# Mutations in a nanobody directed at a DUF86 protein

The target is a DUF86 domain-containing protein from Chloroflexota, possibly one domain of it.

Target sequence: MTRGLYMRRSPERDRVHLLRMRDAAQYAQQFAAGREIEELNTDIQFRMALVKAVELIGESARRTSDELRSQQPQLPWKKMIGMRNVLVHNYWAIEQDEFWDAVQNHIPALITELERLIELENKRRTE

Starting nanobody (VHH): EVQLVESGGGVVQPGGSLRLSCVASRITDDFYWMAWYRQTPGNQRDWLATIMSGGSTLYADSVKGRFTVSRDNAKNTVYLQMNSLRPEDTALYYCRDPFSSYWGQGTLVTVSS

Predicted starting complex, target first:
């Protein structure tokens, strides 16, 4: 059945979203490298790019399957999705200190966890 | 609503040790990444350390080798073991889920002669 086959391809769709998530996280890390928190208020291009990169992390997380998320509880799925929802609805009301902390101090660990998960997903596809 | 309670602060001499605790009053499923921060008067809060649910840890350069974060998931508790304390470690210490906006009351650590 064609519908059943597409449902059974959720690991392949999950891999695409994990890659997008990792790429967005890497962009956030690159954009924030060498920057100071005050630049969020003085460089609108920087602010918009960084906020968009973080938004894309959460959007990609939201699009992963419930099965993947339940099997990988070490990633903060609900929190990443929740942050994206705040950014989409309250772009100008971001709590800057908390946002900056997440980007500067926690995105690198997220990238490491995503790379590990992508590797696990690659192994599942070859088996 | 999840509330986090920090405790274990106190007065200690330079070179001394303290162990801070962070207890969640209610954790249903997201006692996942927990982080420690500190704040001195007139300054922003500084990130110190993070522990993930699998036990992996991250440390700020300023505290590497002196502070150790650990967790007891059965007790919904995260700990910060602080060794070789210095006067500049004097601060109000907080724990937090780094992906939330909640801040507790903190626990005061004073390092003085």
């Amino acid at each position: 059945m064609t519908r059943g086959l597409y449902m059974r391809r959720s690991p392949e769709r999950d891999r695409v979203h994990l890659l997008r998530m990792r790429d967005a996280a890497q962009y956030a890390q690159q954009f924030a490298a060498g920057r100071e928190i005050e630049e969020l208020n003085t460089d609108i291009q920087f602010r918009m790019a960084l906020v968009k990169a973080v938004e894309l992390i959460g959007e990609s997380a939201r699009r992963t399957s419930d099965e993947l998320r339940s099997q990988q509880p070490q990633l903060p799925w609900k929190k990443m999705i929740g942050m994206r929802n705040v950014l989409v609805h309250n772009y100008w009301a971001i709590e800057q200190d908390e946002f900056w902390d997440a980007v500067q101090n926690h995105i690198p660990a997220l990238i490491t966890e995503l790379e590990r998960l992508i590797e696990l997903e690659n192994k599942r596809r070859t088996e | 609503e999840v509330q986090l309670v920090e405790s274990g602060g106190g007065v200690v001499q330079p070179g001394g040790s303290l162990r801070l605790s962070c207890v969640a009053s209610r954790i249903t499923d997201d006692f996942y990444w927990m982080a420690w921060y500190r704040q001195t008067p007139g300054n922003q809060r500084d990130w110190l350390a993070t522990i993930m649910s699998g036990g992996s840890t991250l440390y700020a350069d300023s505290v590497k080798g002196r502070f150790t974060v650990s967790r007891d998931n059965a007790k919904n508790t995260v700990y910060l073991q602080m060794n070789s304390l210095r006067p500049e470690d004097t601060a109000l210490y907080y724990c937090r889920d780094p992906f939330s906006s909640y801040w507790g009351q903190g626990t005061l650590v004073t390092v003085s002669s």

The site combines a target loop bearing Gln74 and Pro76 with helical surface that includes Lys79, Glu98, Asp101, His106 and Ala109. All structures and outcomes are computed, and none is confirmed by experiment.

Numbering is sequential along each chain. Mutations are always in the binder, and each variant is compared with the template, the best design up to that point.

## Phe31Tyr and Pro98Ala

With tyrosine in place of Phe31 (CDR1) and alanine in place of Pro98 (CDR3), predicted binding suffers greatly. In the template, Phe31 has no steady partner, while the Pro98 ring rests against target His106. The variant yields no reliable pose, leaving the cause open.

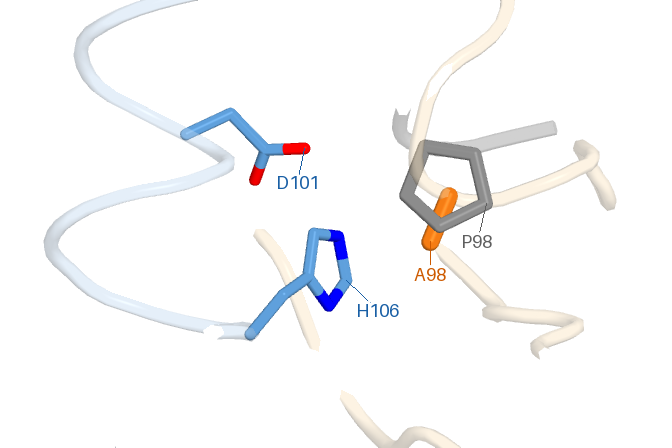
Pro98Ala near Asp101 and His106, with the old side chain gray, the new one orange and target residues blue. These views use one predicted model apiece and draw its polar contacts as dashes; some don't hold up in repeat predictions, and the text doesn't count them.

## Phe31Tyr and Ser53Gly

Once tyrosine in place of Phe31 is paired with glycine in place of Ser53 (CDR2), the modelled interaction strengthens greatly. Tyr31 lies against target Pro73 and Gln74, which Ser53 only grazed, although binder Met52 leaves target Ala109 and Glu113. Aromatic rings stack well on proline, and glycine may make room. This variant becomes the template, and suggests that Pro98Ala caused the preceding loss.

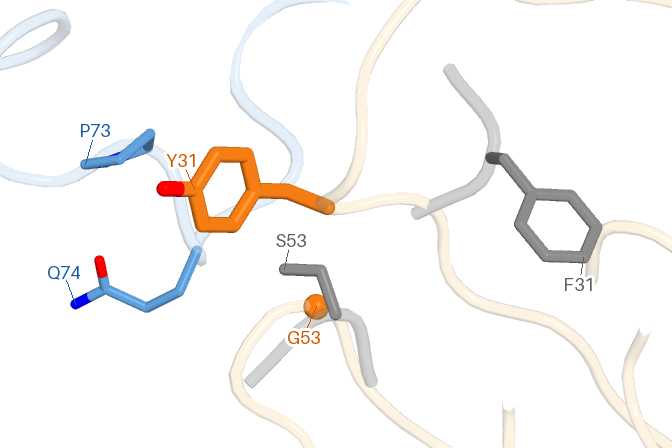
Phe31Tyr and Ser53Gly beside target Pro73 and Gln74, with the old binder laid onto the new pose.

## Tyr31Gly and Ala35Lys

For glycine in place of Tyr31 and lysine in place of Ala35 (CDR1), the predicted verdict is much worse binding. No dependable pose emerges. Glycine removes the ring from target Pro73 and Gln74, and lysine may be too long where alanine just reached target His106.

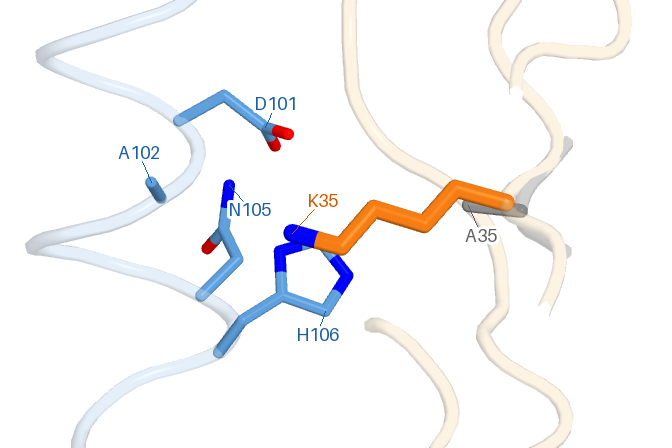
Ala35Lys laid onto the template's pose, near target Asp101, Asn105 and His106.

## Asp29Ile and Gly54Leu

Carrying isoleucine in place of Asp29 (CDR1) and leucine in place of Gly54 (CDR2), the variant is predicted to outperform the template. Position 29 has no steady partner before or after, whereas Leu54 covers target Gln74, plausibly burying surface that glycine left open. Binder Trp47 also gains a hydrogen bond to target His106. Both mutations are carried forward.

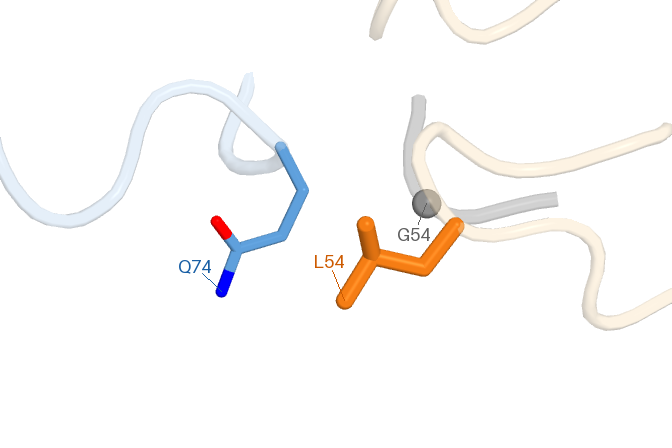
Gly54Leu beside target Gln74.

## Leu58Glu and Phe99Leu

Glutamate in place of Leu58 (CDR2) with leucine in place of Phe99 (CDR3) probably makes a much worse binder, by prediction. The pose becomes uncertain. Charge is a poor match for target Ala109, which Leu58 covered, and leucine may underfill the space Phe99 occupied among target Pro76, Lys79, Met80, Ala102 and His106.

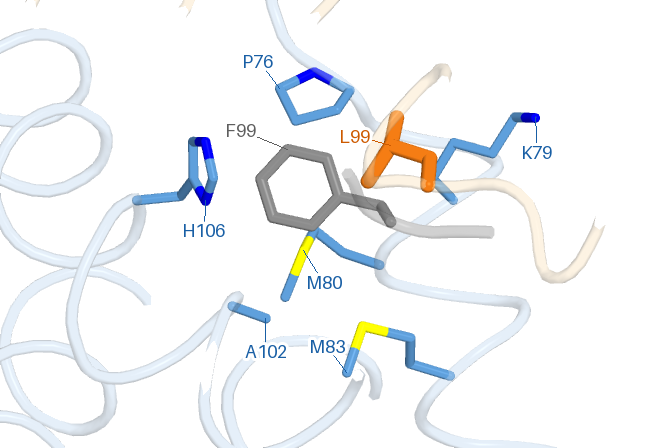
Phe99Leu laid onto the template's pose, among target Pro76, Lys79, Met80, Ala102 and His106.

## Gly53Ser, Arg96Lys and Ser101Tyr

With serine in place of Gly53 and, in CDR3, lysine in place of Arg96 and tyrosine in place of Ser101, predicted binding suffers. Ser53 hydrogen-bonds to the target Pro73 backbone, and Tyr101 meets target Val86, Glu95 and Glu98. These gains seem outweighed by the loss of the Arg96 salt bridge to target Asp101 and the Ser101 hydrogen bond to target Glu98. Lysine keeps the charge but lacks arginine's forked tip.

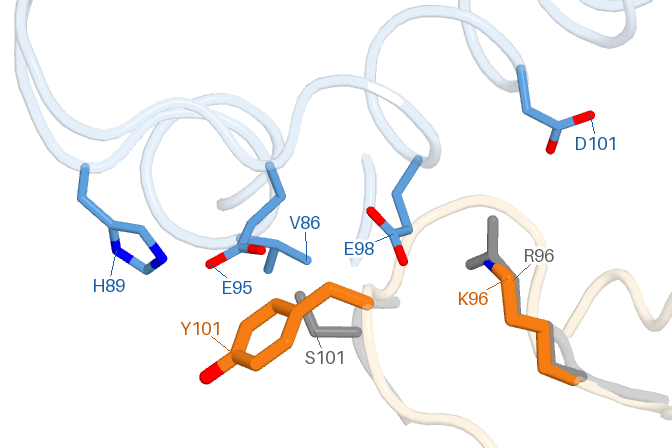
Ser101Tyr and Arg96Lys near target Val86, Glu95, Glu98 and Asp101.

## Trp33Asn, Thr50Ile and Arg96Lys

Once asparagine in place of Trp33 (CDR1), isoleucine in place of Thr50 (CDR2) and lysine in place of Arg96 are introduced, the modelled interaction weakens sharply. Trp33 bonded to the target Gln74 backbone and spanned Pro76, His106, Ala109 and Leu110, while Thr50 hydrogen-bonded to His106. Asparagine lacks that breadth and isoleucine that hydroxyl. The binder shifts pose, with Asn33 on target Tyr91, Ile50 on target Trp92 and Lys96 unpaired.

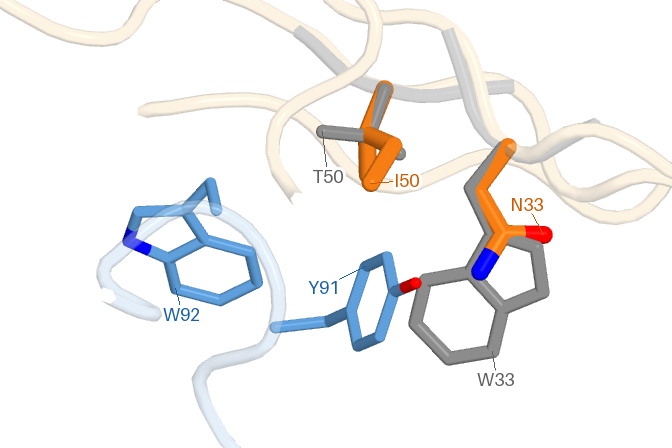
Trp33Asn and Thr50Ile beside target Tyr91 and Trp92, with the old binder laid onto the new pose.

## Tyr32Ile and Gly53Pro

The computed verdict on isoleucine in place of Tyr32 (CDR1) and proline in place of Gly53 is much worse binding. A faint contact between Tyr32 and target Lys79 disappears, Pro53 meets target Gln74, and binder Ser101 loses its bond to target Glu98. These changes hardly explain so large a drop; proline may strain CDR2.

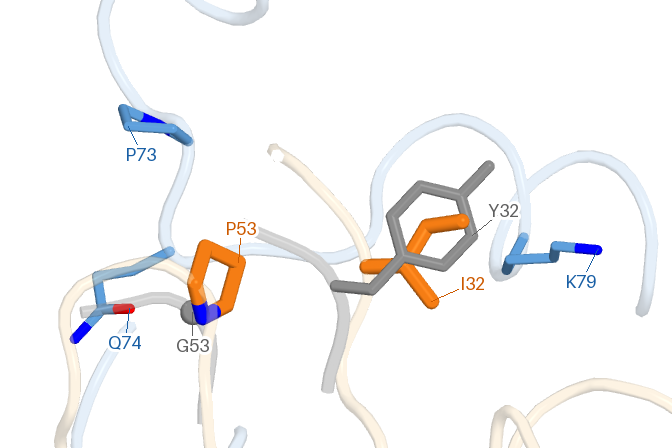
Gly53Pro and Tyr32Ile near target Pro73, Gln74 and Lys79.

## Met52Ile and Asp97Tyr

Given isoleucine in place of Met52 (CDR2) and tyrosine in place of Asp97 (CDR3), the variant is expected to underperform the template badly. It finds no settled pose. Branched isoleucine may fit target Ala109 and Glu113 less well than flexible methionine, and tyrosine brings bulk where binder Asp97 formed a salt bridge with target Lys79.

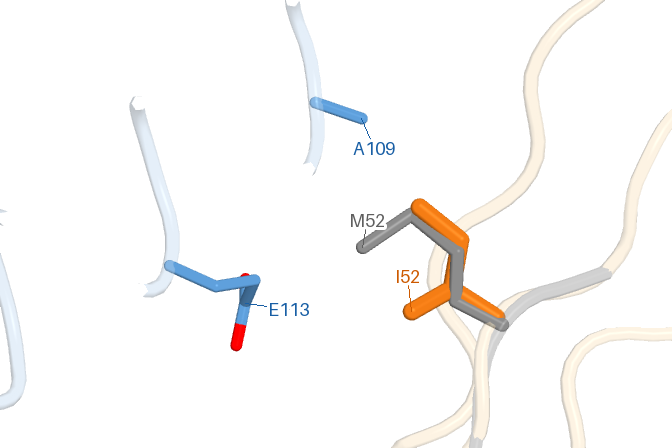
Met52Ile laid onto the template's pose, beside target Ala109 and Glu113.

## Ala35His and Arg96Tyr

Histidine in place of Ala35 with tyrosine in place of Arg96 is predicted to make a far poorer binder. No trustworthy pose results. Tyrosine cannot reproduce the salt bridge to target Asp101, and histidine may crowd target His106.

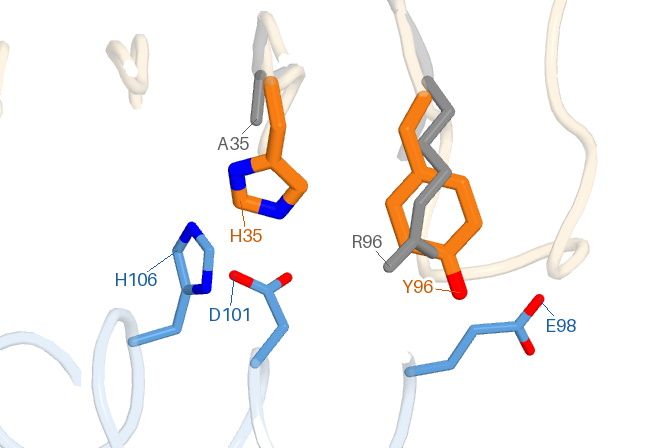
Arg96Tyr and Ala35His laid onto the template's pose, near target Glu98, Asp101 and His106.

## Leu58Lys and Pro98Ala

With lysine in place of Leu58 and alanine in place of Pro98, predicted binding suffers heavily. The pose is unresolved. Lysine puts charge by nonpolar target Ala109, while alanine removes a ring that touches target His106 and probably stiffens CDR3.

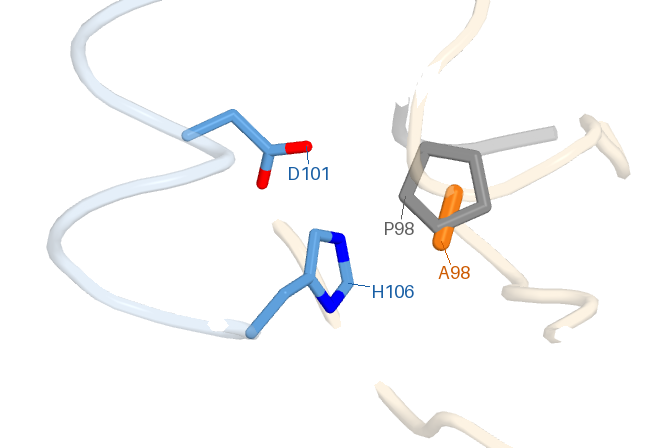
Pro98Ala near target Asp101 and His106.

## Pro98Thr and Phe99Tyr

Once threonine in place of Pro98 and tyrosine in place of Phe99 are introduced, the modelled interaction weakens greatly. The variant cannot be placed reliably. Both mutations add hydroxyls where nonpolar rings met target His106, and burying them without partners could be costly.

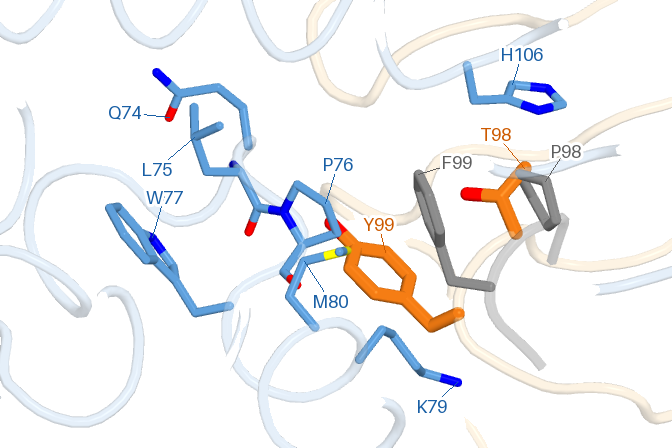
Phe99Tyr and Pro98Thr laid onto the template's pose, near target Pro76, Lys79, Met80 and His106.

## Tyr31Lys and Arg96Leu

For lysine in place of Tyr31 and leucine in place of Arg96, the predicted verdict is much worse binding. No convincing pose remains. Lysine offers target Pro73 and Gln74 no flat ring, and leucine offers target Asp101 no countercharge.

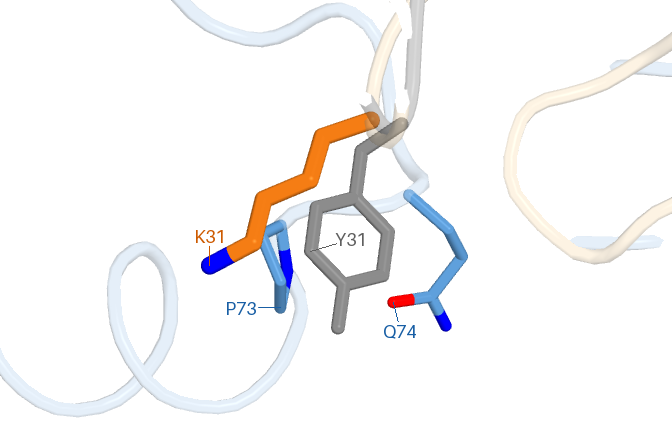
Tyr31Lys laid onto the template's pose, beside target Pro73 and Gln74.

## Ala35Gly, Asp97Gln and Ser100Asp

Carrying glycine in place of Ala35, glutamine in place of Asp97 and aspartate in place of Ser100 (CDR3), the variant is predicted to outperform the template. The salt bridge to target Lys79 moves from position 97 to position 100, where serine made only glancing contact, and Gln97 lies along the same lysine. Gly35 gives up a faint contact with target His106, and framework Arg45 gains a salt bridge to target Asp97. No mutation can be credited alone, and all three enter the template.

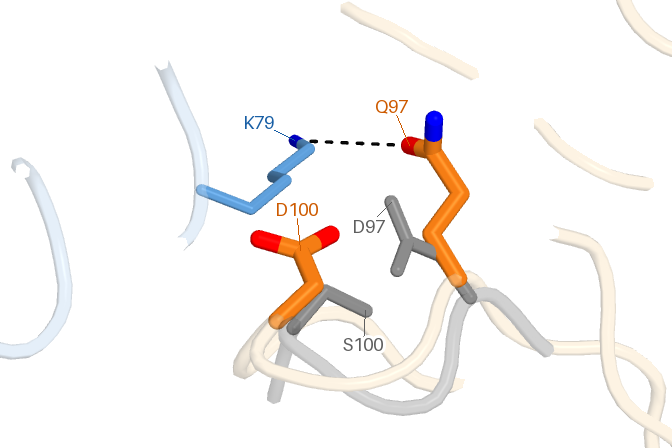
Ser100Asp and Asp97Gln around target Lys79.

## Tyr31Asn and Arg96Asp

Asparagine in place of Tyr31 with aspartate in place of Arg96 is expected to make a much worse binder. The pose is again uncertain. Asparagine probably covers less of target Pro73 and Gln74, and aspartate would repel target Asp101, which arginine attracted.

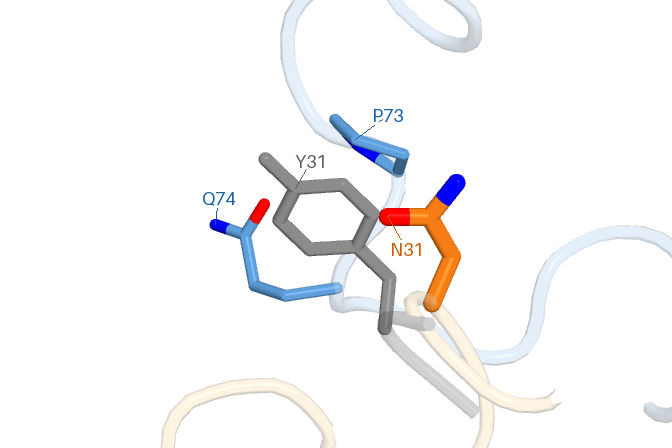
Tyr31Asn laid onto the template's pose, beside target Pro73 and Gln74.

## Trp33Tyr, Arg96Lys and Pro98Asn

With tyrosine in place of Trp33, lysine in place of Arg96 and asparagine in place of Pro98, predicted binding suffers severely. No firm pose is found. Tyrosine may not span target Gln74 to Leu110 as tryptophan does, and the template's contacts from Arg96 to target Asp101 and Pro98 to target His106 are put at risk simultaneously.

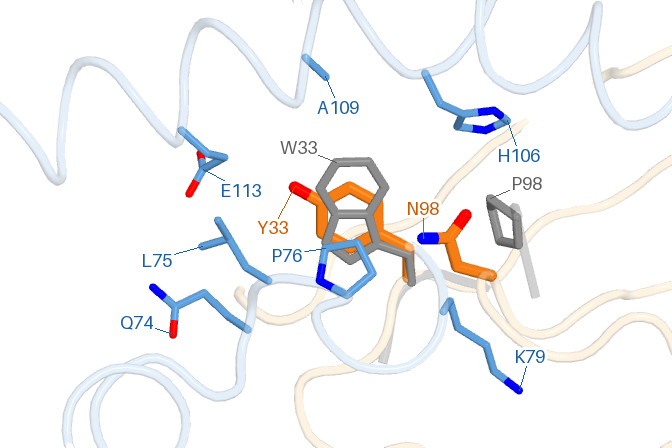
Trp33Tyr and Pro98Asn laid onto the template's pose, near target Gln74, Pro76, His106 and Ala109.

## Tyr32Asp and Asp100Ser

Once aspartate in place of Tyr32 and serine in place of Asp100 are introduced, the modelled interaction is about unchanged. Position 32 has no steady partner either way. Ser100 still touches target Lys79 without the salt bridge, suggesting that this bridge is dispensable, unless Asp32 compensates. The template is retained.

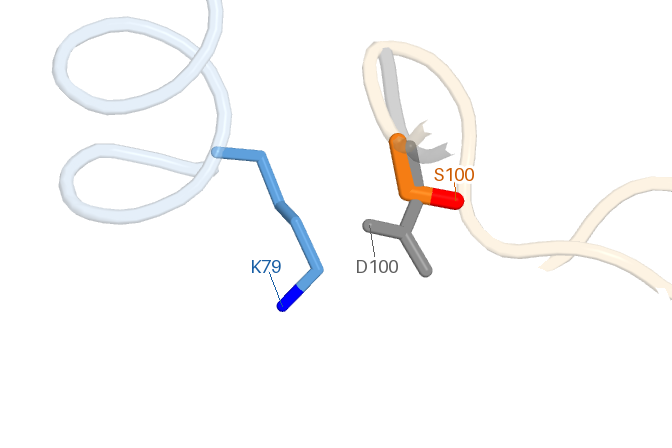
Asp100Ser beside target Lys79.

## The best design

The best design carries Asp29Ile, Phe31Tyr, Ala35Gly, Ser53Gly, Gly54Leu, Asp97Gln and Ser100Asp. It is predicted to bind far better than the starting nanobody, through a confidently modelled interface.

Final sequence: EVQLVESGGGVVQPGGSLRLSCVASRITIDYYWMGWYRQTPGNQRDWLATIMGLGSTLYADSVKGRFTVSRDNAKNTVYLQMNSLRPEDTALYYCRQPFDSYWGQGTLVTVSS

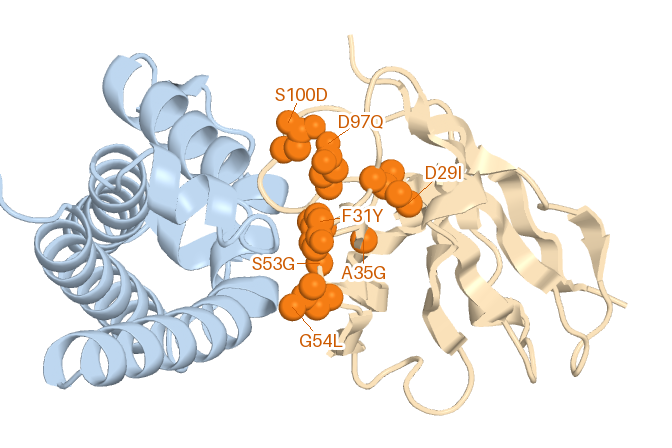
The whole final complex, with the target pale blue, the binder pale orange and side chains that differ from the start as orange spheres.

## What this target wants from a binder

The predictions favor close-fitting rings around target Pro76 and His106, supplied by binder Trp33, Pro98 and Phe99, with hydrogen bonds to His106 from Trp47 and Thr50. They favor covering the target's Pro73–Gln74 loop with binder Tyr31 and Leu54 beside a flexible Gly53, and meeting target Ala109 with nonpolar Met52 and Leu58.

On the acidic side, they favor binder Arg96 and Tyr37 facing target Asp101, Ser101 and Trp103 facing target Glu98, and Arg45 facing target Asp97. Binder Gln97 and Asp100 flank target Lys79, where a salt bridge appears optional.

The predictions argue against replacing binder Tyr31, Trp33, Pro98, Phe99 or Arg96, the last even with lysine, and against bulk at position 35, proline at 53 or charge at 58. Because every variant combines mutations, these preferences for individual positions remain inferences.